Interviewer: The target is the biotin carboxyl carrier protein subunit of acetyl-CoA carboxylase, from Flavobacteriaceae: MVNGNNYSVNIQTELDKLINQLGFSLNTAKQVNSIKAPMPGLILDILVTVGQEVTENDNLLILEAMKMENNLSSPRSGIIKSINVAKGATVDKGLVLIEFE
The starting antibody, heavy chain then light chain: VH: QVQLVESGAEVKKPGSSVKVSCKASGGDLSDDDVSWVRQAPGQGPEWMGGILPIWRSIKYAPKFQGRVTITADDFAGTVYMELSSLRSEDTAMYYCAKAVWGPGAKLKFVWGKGTTVTVSS VL: QSVLTQPPSVSAAPGQKVTISCSGSSSNIENGSVSWYQQLPGTAPKLLIYDDDQRDSGIPDRFSGSKSGTSATLGITGLQTGDEADYYCGTATWDGVMVLVFGGGTKLTVL

A model of the two together, with the target as the first chain:
Amino acid sequence: MVNGNNYSVNIQTELDKLINQLGFSLNTAKQVNSIKAPMPGLILDILVTVGQEVTENDNLLILEAMKMENNLSSPRSGIIKSINVAKGATVDKGLVLIEFE
Amino acid sequence: QVQLVESGAEVKKPGSSVKVSCKASGGDLSDDDVSWVRQAPGQGPEWMGGILPIWRSIKYAPKFQGRVTITADDFAGTVYMELSSLRSEDTAMYYCAKAVWGPGAKLKFVWGKGTTVTVSS
Amino acid sequence: QSVLTQPPSVSAAPGQKVTISCSGSSSNIENGSVSWYQQLPGTAPKLLIYDDDQRDSGIPDRFSGSKSGTSATLGITGLQTGDEADYYCGTATWDGVMVLVFGGGTKLTVL
């Protein structure tokens, strides 16, 4: 900690502004809590399990759609709460596939 | 049928930016795959990029990479396209279009009415 | 140069048939969804055919689409003078979002 008193007060003022900005961001930029099928298709494989921690861009499922196998990658980090589909399932656009904690 | 509406026509000076909105009648676009397409006079349609907000997926055509930004406002259910460093050759009709799946999972795109952006000094 | 190649123009007499080709690759036509659009002067493009061979609502069956390998074809029979327009092919493929590619267009003249 450099320059405790003056830097503490100045840092605390800037920290207050940052906290307000982060709090505003958290209130307006909500995390995606569920993953919906982006298009109709067939679930060829499920690459994660309940309780698994994933990061952004980790592959979650393989969907056969548009005449090809499509990797569906996670849009966020998080822990898998539930997997609402099984291998071999046919899904429509908007069906909830995976929920995060 | 869902109707897409772009924001109104604009006249801009070279070097400036334009931001066009896209709204769906009777709904919002947060769950939709939305593309931006332009067509300059005497030219064919040209894909600029697309967004799927719920998946946080965005792609831009190489020609527009670095000048185009596509965003979504989850509260308004609106998609935006901003094109910067405007030139006279950016004068065109600009359309939004969204993916729709019909019976048998057949893919089609529904286009907006389009809006004119004119770049002139 | 367009990734999807169409002839610049075609012509035929009223009542005849024409075909308009769209040549591409495995990464757009073969593995994608092909659409065809009609554009009358001064108007927005109008969807004719989607998903390779499906006619949009209200499109007469004298318009047809087909796809073989890396090529797609729009067929128009019973040509009418009102069919005189520009015709564009387009493809949609998935890469985390739909990626669209369009042909350069074909001007149809009805003589």
């Amino acid at each position: 900690m450099v320059n405790g008193n003056n830097y503490s007060v100045n840092i605390q003022t800037e920290l207050d502004k940052l906290i307000n900005q982060l709090g505003f961001s958290l209130n307006t930029a909500k995390q995606v809590n569920s993953i919906k099928a982006p298009m109709p298709g067939l679930i060829l494989d499920i690459l994660v399990t309940v309780g698994q921690e994933v990061t952004e861009n980790d592959n979650l499922l393989i969907l056969e759609a548009m005449k090809m196998e499509n990797n569906l990658s996670s849009p966020r980090s998080g822990i898998i709460k539930s997997i609402n589909v099984a291998k071999g399932a046919t899904v429509d656009k908007g069906l909830v596939l995976i929920e995060f904690e | 049928q869902v109707q897409l509406v772009e924001s109104g026509a604009e006249v801009k000076k070279p070097g400036s930016s334009v931001k066009v909105s896209c709204k769906a009648s009777g709904g919002d676009l947060s769950d939709d795959d939305v593309s931006w397409v332009r067509q300059a006079p005497g030219q064919g349609p040209e894909w600029m990029g697309g967004i799927l907000p719920i998946w946080r997926s965005i792609k831009y055509a190489p020609k527009f990479q670095g000048r185009v930004t596509i965003t979504a406002d989850d509260f308004a259910g609106t998609v935006y396209m901003e094109l910067s460093s405007l030139r006279s050759e950016d004068t065109a009709m600009y359309y939004c279009a969204k993916a729709v799946w019909g019976p048998g999972a057949k893919l089609k795109f529904v286009w907006g009415k389009g809006t004119t952006v004119t770049v002139s000094s | 140069q367009s990734v999807l190649t169409q002839p610049p123009s075609v012509s035929a007499a009223p009542g005849q048939k024409v075909t308009i080709s769209c040549s591409g690759s495995s990464s757009n036509i073969e593995n994608g969804s092909v659409s065809w659009y009609q554009q009358l002067p001064g108007t927005a493009p109008k969807l004719l055919i989607y998903d390779d061979d499906q006619r949009d609502s209200g499109i007469p069956d004298r318009f047809s689409g087909s796809k073989s390998g890396t090529s797609a074809t729009l067929g128009i029979t019973g040509l009418q003078t009102g069919d005189e327009a520009d015709y564009y092919c387009g493809t949609a493929t998935w890469d985390g979002v739909m990626v669209l590619v369009f042909g350069g267009g074909t001007k149809l003249t009805v003589l």
All structures and binding outcomes discussed here come from computer prediction, not from laboratory measurement. The first variant carries H:D28S, H:S30L, H:I58T and G102L in the heavy chain. What do the old residues touch, and does the set improve predicted binding to the target?

Designer: I number each chain sequentially and prefix binder residues with H: or L:; residues without a prefix are the target's. H:D28 and H:S30 sit in CDR-H1, H:I58 in CDR-H2 and H:G102 in CDR-H3, and none has a steady target contact. No, the set is predicted to be roughly neutral, so the starting design remains the current lead. The new side chains find no steady contact either, which probably explains the small effect, although a few neighbors shift.

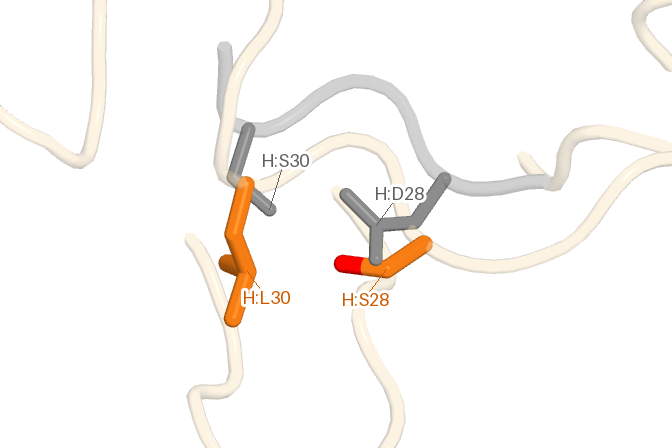
H:S30L and H:D28S, with the old side chains in gray and the new ones in orange; no target residue, which would be blue, is close enough to be drawn. In every panel, a dashed line is a polar contact in that particular model; the text follows the consensus of the predictions, so the two can differ.

Interviewer: Next is H:A105M, alone. I'm curious whether it leaves the target bound more firmly than the current lead does.

Designer: H:A105 is a small CDR-H3 residue resting against P40. No, the prediction is less firm binding, so the lead stands. Methionine still rests against P40, and H:R56 gains V32. Those contacts don't explain the loss; the longer, flexible side chain may simply fit poorly.

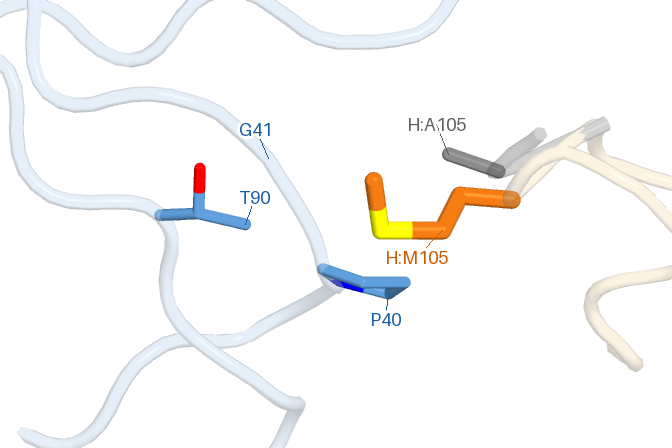
H:A105M beside target residues P40, G41 and T90.

Interviewer: Then H:R56N, in CDR-H2. If you can, tell me: does the binder become less sticky toward the target?

Designer: H:R56 lies against P75 and its side chain hydrogen-bonds to that residue's backbone. No, it is predicted to be equally sticky, and the lead is unchanged. Asparagine only grazes K30 and V32. Elsewhere, the H:D31 salt bridge with K36 disappears while H:D74 forms one with K30, so the losses and gains may offset each other.

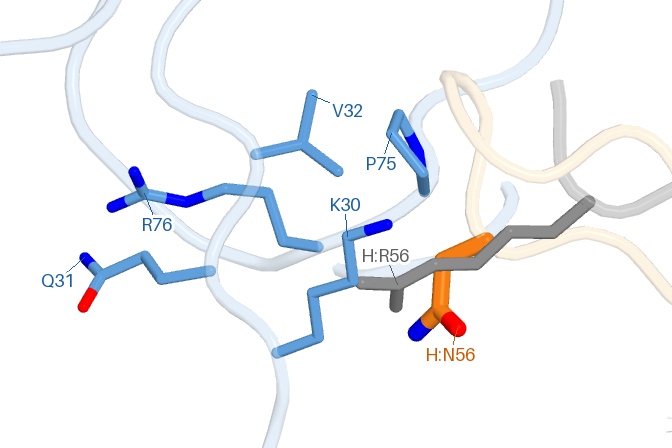
H:R56N with target residues K30, Q31, V32, P75 and R76.

Interviewer: The next variant combines H:I54D, H:A105W and L:W94F. Is predicted binding lower or higher?

Designer: H:I54, in CDR-H2, rests on K36; H:A105 touches P40; L:W94, in CDR-L3, covers P38, M39 and N70. Higher, according to the prediction, and this variant becomes the current lead. H:W105 now spans P40, G41 and T90 and hydrogen-bonds to D92. L:F94 keeps M39 and N70, while H:D54 has only slight contact with V32 and P75. The broad aromatic surface at H:105 is a plausible contributor, but the three substitutions came together, so none can take the credit.

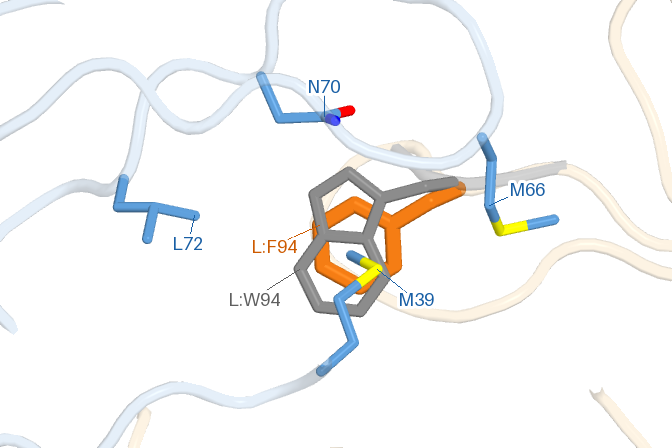
L:W94F with target residues M39, M66, N70 and L72.

Interviewer: On that lead, H:R56N returns with H:L107I, L:G32R and L:M98F. Does this improve predicted binding?

Designer: H:R56 now lies against P75, H:L107 in CDR-H3 and L:M98 in CDR-L3 both meet M66, and L:G32 in CDR-L1 has no steady contact. Yes, binding is predicted to improve, and the variant becomes the lead. The binder settles in a shifted pose: H:D33 forms a salt bridge with K93, L:F98 reaches M39 as well as M66, and H:I107 keeps M66. L:R32 skims M66, K67 and M68, and H:N56 skims V32. The new charge pairing may help, but the set can't be divided into individual contributions.

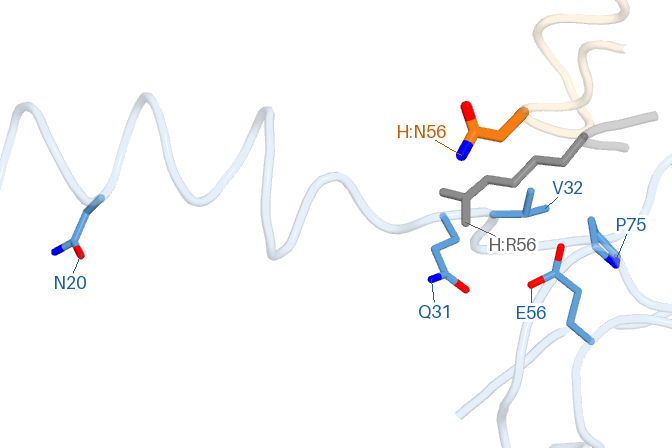
H:R56N with target residues N20, Q31, V32, E56 and P75.

Interviewer: Now a single substitution, H:G102V in CDR-H3. Does it leave the target bound more firmly than the current lead does?

Designer: H:G102 has no steady target contact. Yes, more firmly in the prediction, and the variant is carried forward as the lead. H:V102 doesn't touch the target either. Instead, H:W105 gains L42, A65 and a backbone-to-backbone hydrogen bond with M66, while giving up T90. Valine is less flexible than glycine, so it may steady the loop that presents the tryptophan.

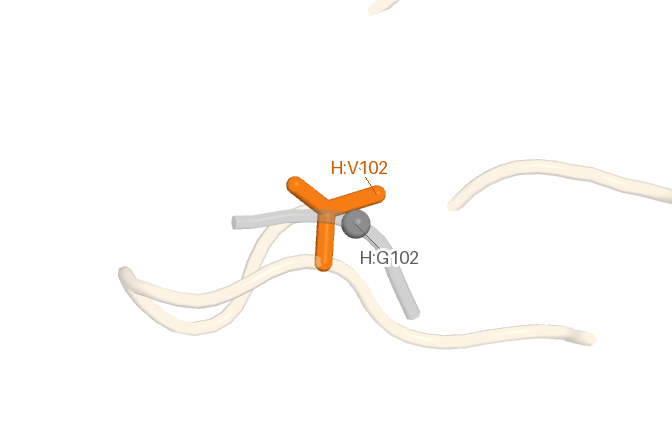
H:G102V, with no target residue close enough to be drawn.

Interviewer: What about H:D33Y, in CDR-H1? Does the binder become less sticky toward the target?

Designer: H:D33 holds K93 through a salt bridge. Yes, much less sticky by prediction, so the lead stays. H:Y33 has no steady target contact. Tyrosine has no negative charge to offer the lysine, which is the likeliest reason for so large a drop.

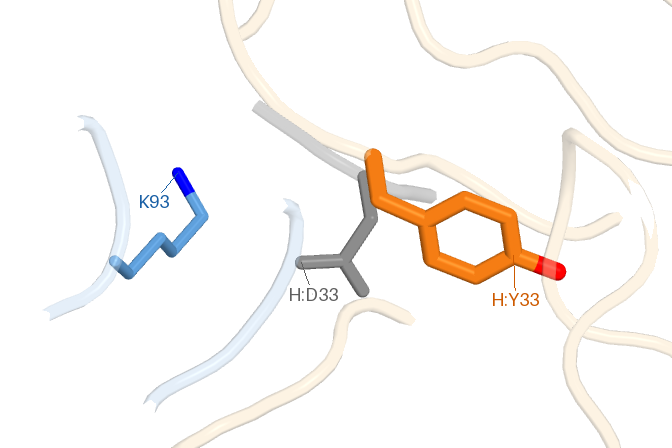
H:D33Y beside target residue K93.

Interviewer: L:F94W puts tryptophan back in CDR-L3. Is predicted binding lower or higher?

Designer: L:F94 covers P38, M39 and L72. Neither; it is predicted to be essentially the same, and the lead is kept. L:W94 holds those three, adds N70 and hydrogen-bonds to the backbone of N71. Either large aromatic ring seems able to cover this greasy patch, and the extra contacts bring no visible gain.

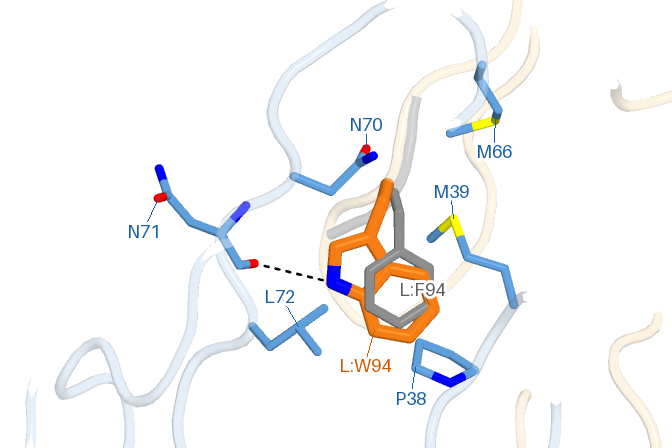
L:F94W with target residues P38, M39, M66, N70, N71 and L72.

Interviewer: The next set is H:D33S, H:N56L and L:R32L. Does it improve predicted binding?

Designer: H:D33 pairs with K93, H:N56 lightly meets K30 and V32, and L:R32 skims M66, K67 and M68. No, it makes predicted binding worse, and the lead is unchanged. H:L56 gains Q31 and V32, and L:L32 gains M68, but H:S33 has no steady contact. The lost charge pairing with K93 is a likely factor, though not an isolated one.

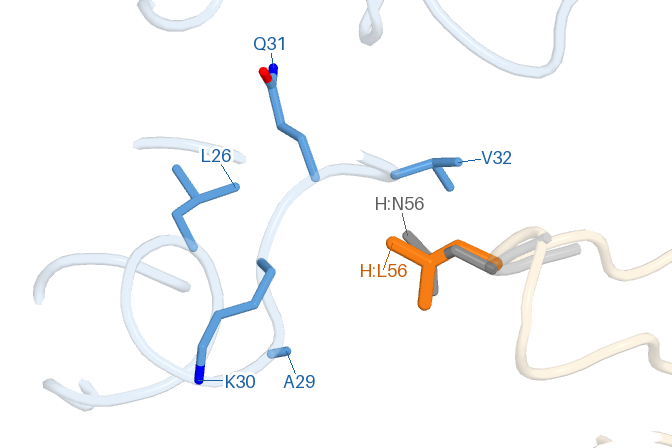
H:N56L with target residues L26, A29, K30, Q31 and V32.

Interviewer: And H:D54G, L:R32Y and L:D52I together: is the target held more firmly than by the current lead?

Designer: H:D54 sits loosely near V32, S34 and K36, L:R32 is as before, and L:D52 in CDR-L2 forms a salt bridge with K67. No, less firmly in the prediction; the lead stays. L:I52 still touches K67 but can't form the salt bridge, and L:Y32 rests on M68. The pose shifts, and L:D51 loses its backbone hydrogen bond to K67. Weaker charge pairing at K67 may contribute, but three changes are mixed here.

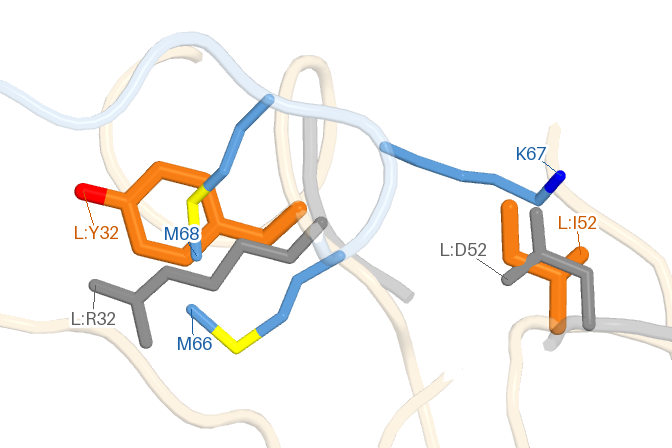
L:R32Y and L:D52I with target residues M66, K67 and M68.

Interviewer: Four at once now: H:D33E, H:D54F, H:W105V and L:N31I. Does the binder become less sticky?

Designer: H:D33 pairs with K93, H:D54 sits loosely by K36, H:W105 covers P40, G41, L42 and A65, and L:N31 in CDR-L1 lightly meets K67 and M68. Yes, far less sticky by prediction, so the lead holds. H:E33 loses K93 despite keeping the charge, and the smaller H:V105 loses L42. H:F54 gains K36, A37, P38 and G94, while L:I31 changes little. The losses at H:33 and H:105 are candidates, but the set doesn't separate them.

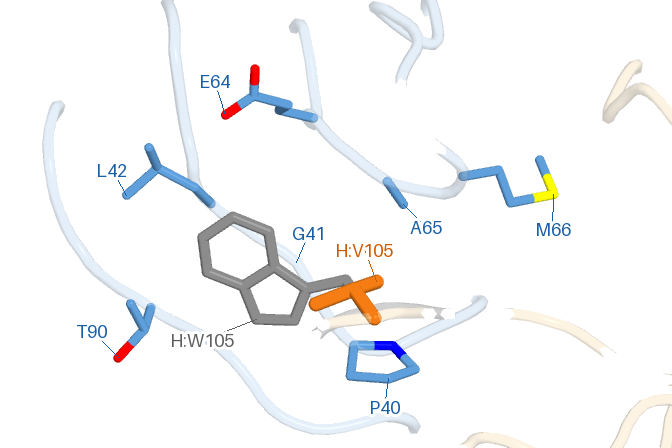
H:W105V with target residues P40, G41, L42, E64, A65, M66 and T90.

Interviewer: Another four: H:N56W, H:W101K, L:N31E and L:R32F. Is predicted binding lower or higher?

Designer: H:W101, in CDR-H3, covers M39, P40 and M66; the other three old residues make only light contacts. Lower, and by a wide margin in the prediction; the lead stays. H:K101 pairs with D92 but keeps only P40 of the old surface. H:W56 rests on V32, L:F32 on M68, and L:E31 stays peripheral, all in a shifted pose. Swapping an aromatic ring for a charged chain against a greasy surface may hurt, though the blame can't be assigned.

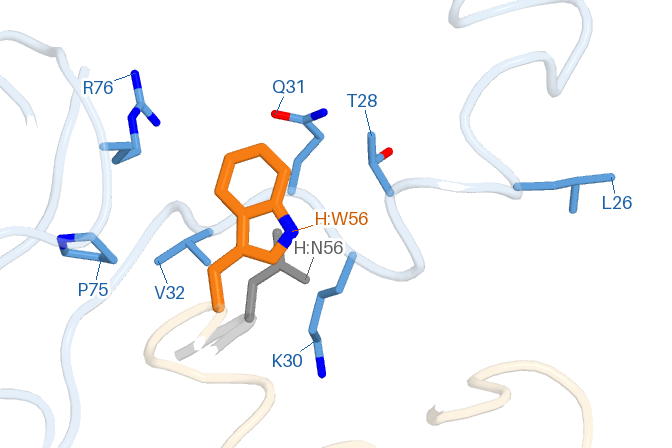
H:N56W with target residues L26, T28, K30, Q31, V32, P75 and R76.

Interviewer: H:D54S, then, by itself. Does it improve predicted binding?

Designer: H:D54 makes only loose contact with V32, S34 and K36. No, it's predicted to be roughly neutral, with no change of lead. H:S54 stays near V32 alone. The aspartate's charge evidently counts for little here, as its weak contacts would suggest.

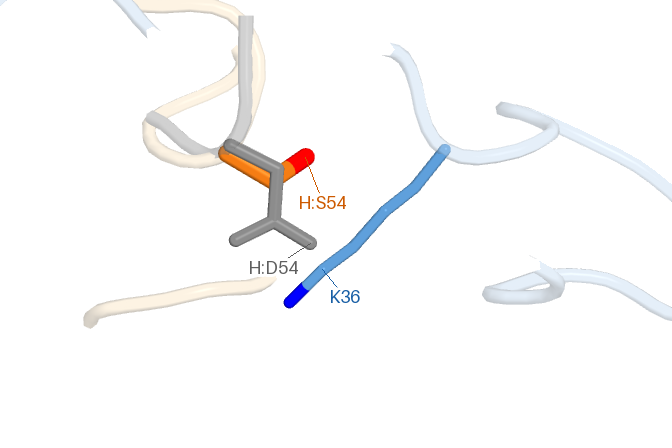
H:D54S beside target residue K36.

Interviewer: And L:N31Q? Is the target bound more firmly than by the current lead?

Designer: L:N31 lightly touches K67 and M68. No, just as firmly, by prediction, so the lead remains. L:Q31 touches the same two residues, and the side chains are both polar and uncharged, so a small effect is unsurprising.

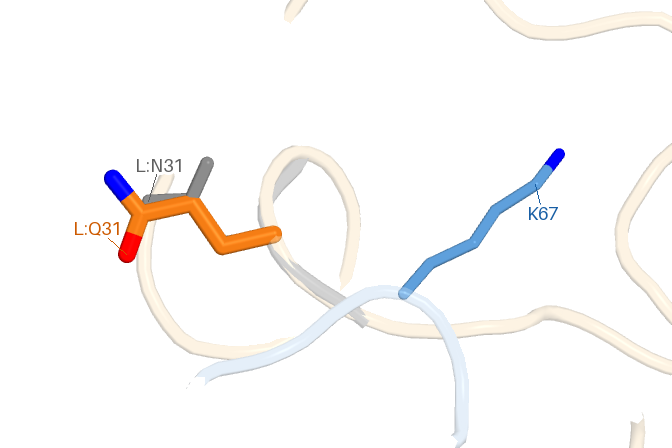
L:N31Q beside target residue K67.

Interviewer: H:I107L restores the original leucine in CDR-H3. Does the binder become less sticky?

Designer: H:I107 rests on M66. Yes, less sticky in the prediction; the lead keeps isoleucine. H:L107 still meets M66, but H:W105 loses A65 and its backbone hydrogen bond with M66. The two side chains are equal in size but branch differently, so shape may matter to the neighboring tryptophan.

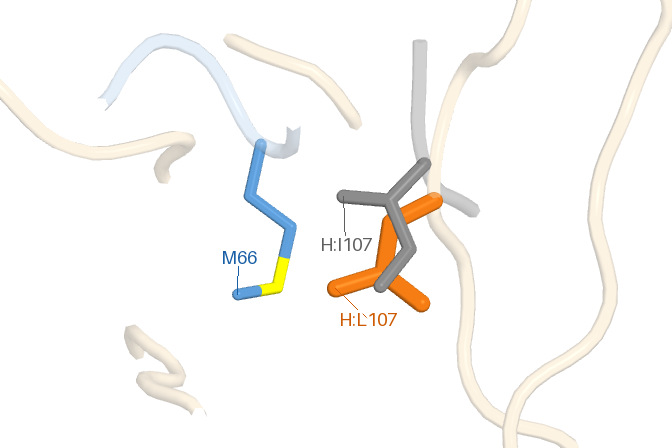
H:I107L beside target residue M66.

Interviewer: L:R32W is next. Is predicted binding lower or higher?

Designer: L:R32 only skims M66, K67 and M68. Lower, by a large margin in the prediction, and the lead stands. L:W32 gains firmer contact with M66 and M68, yet H:W105 loses A65 and its backbone bond with M66, and H:W55 loses P75. The bulky ring may disturb the rest of the interface more than it contributes.

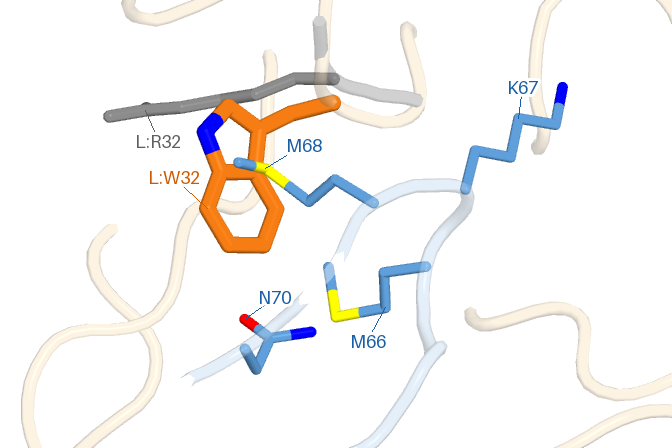
L:R32W with target residues M66, K67, M68 and N70.

Interviewer: The last set is H:W55A, H:W105N, L:A92M and L:F94Y. Does it improve predicted binding?

Designer: H:W55, in CDR-H2, covers I35, P38, L72 and P75 and hydrogen-bonds to the backbone of K36. H:W105 and L:F94 have their usual broad contacts, and L:A92 in CDR-L3 lightly meets M66 and M68. No, it makes predicted binding far worse. H:A55 has no steady contact and H:N105 keeps only P40. L:M92 gains M66, and L:Y94 still covers its patch. Losing two large aromatic surfaces is the likely cause, though the shifted pose and joint changes prevent a firm split.

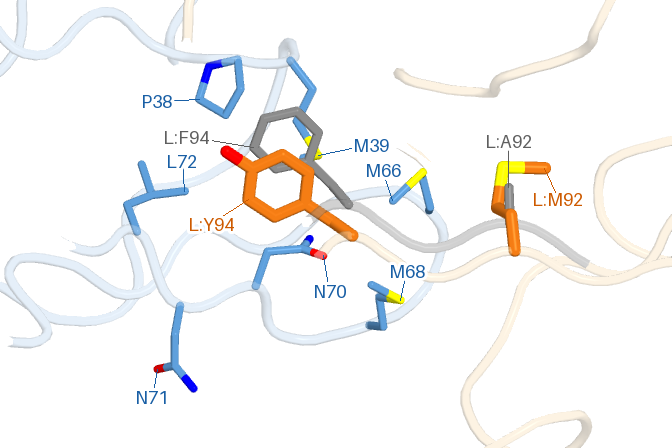
L:F94Y and L:A92M with target residues P38, M39, M66, M68, N70, N71 and L72.

Interviewer: So which design finishes best?

Designer: The lead established by H:G102V, predicted to bind far better than the start. It carries H:I54D, H:R56N, H:G102V, H:A105W, H:L107I, L:G32R, L:W94F and L:M98F.
Its sequences: VH: QVQLVESGAEVKKPGSSVKVSCKASGGDLSDDDVSWVRQAPGQGPEWMGGILPDWNSIKYAPKFQGRVTITADDFAGTVYMELSSLRSEDTAMYYCAKAVWVPGWKIKFVWGKGTTVTVSS VL: QSVLTQPPSVSAAPGQKVTISCSGSSSNIENRSVSWYQQLPGTAPKLLIYDDDQRDSGIPDRFSGSKSGTSATLGITGLQTGDEADYYCGTATFDGVFVLVFGGGTKLTVL

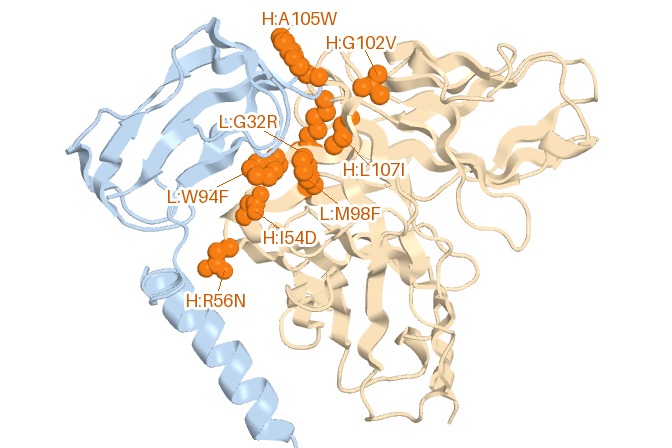
The whole final complex, with the target in pale blue, the binder in pale orange and the side chains changed from the start as orange spheres.

Interviewer: What does this target want from a binder?

Designer: The predictions favor negative charge facing its lysines and broad greasy surfaces between them. At H:33, aspartate suits K93: tyrosine alone is costly, and serine and glutamate both appear in losing sets. H:D32 also pairs with K93, and L:D51 and L:D52 pair with K67; only L:D52 was varied, within a set, so its importance is less certain.

For the greasy surface around P38 to L42, A65, M66 and L72, the predictions favor large aromatics at H:55, H:101 and H:105, with the evidence for each coming from combined changes. Methionine at H:105 fared worse even alone, in the starting design. L:94 accepts phenylalanine or tryptophan. H:107 favors isoleucine over leucine, and valine at H:102 helps without touching the target.

H:54 tolerates serine and L:31 tolerates glutamine, so those edges seem forgiving of small polar changes. What to avoid is tryptophan at L:32, and more generally judging a substitution by its own new contacts: several gained contact locally while the predicted interface weakened elsewhere.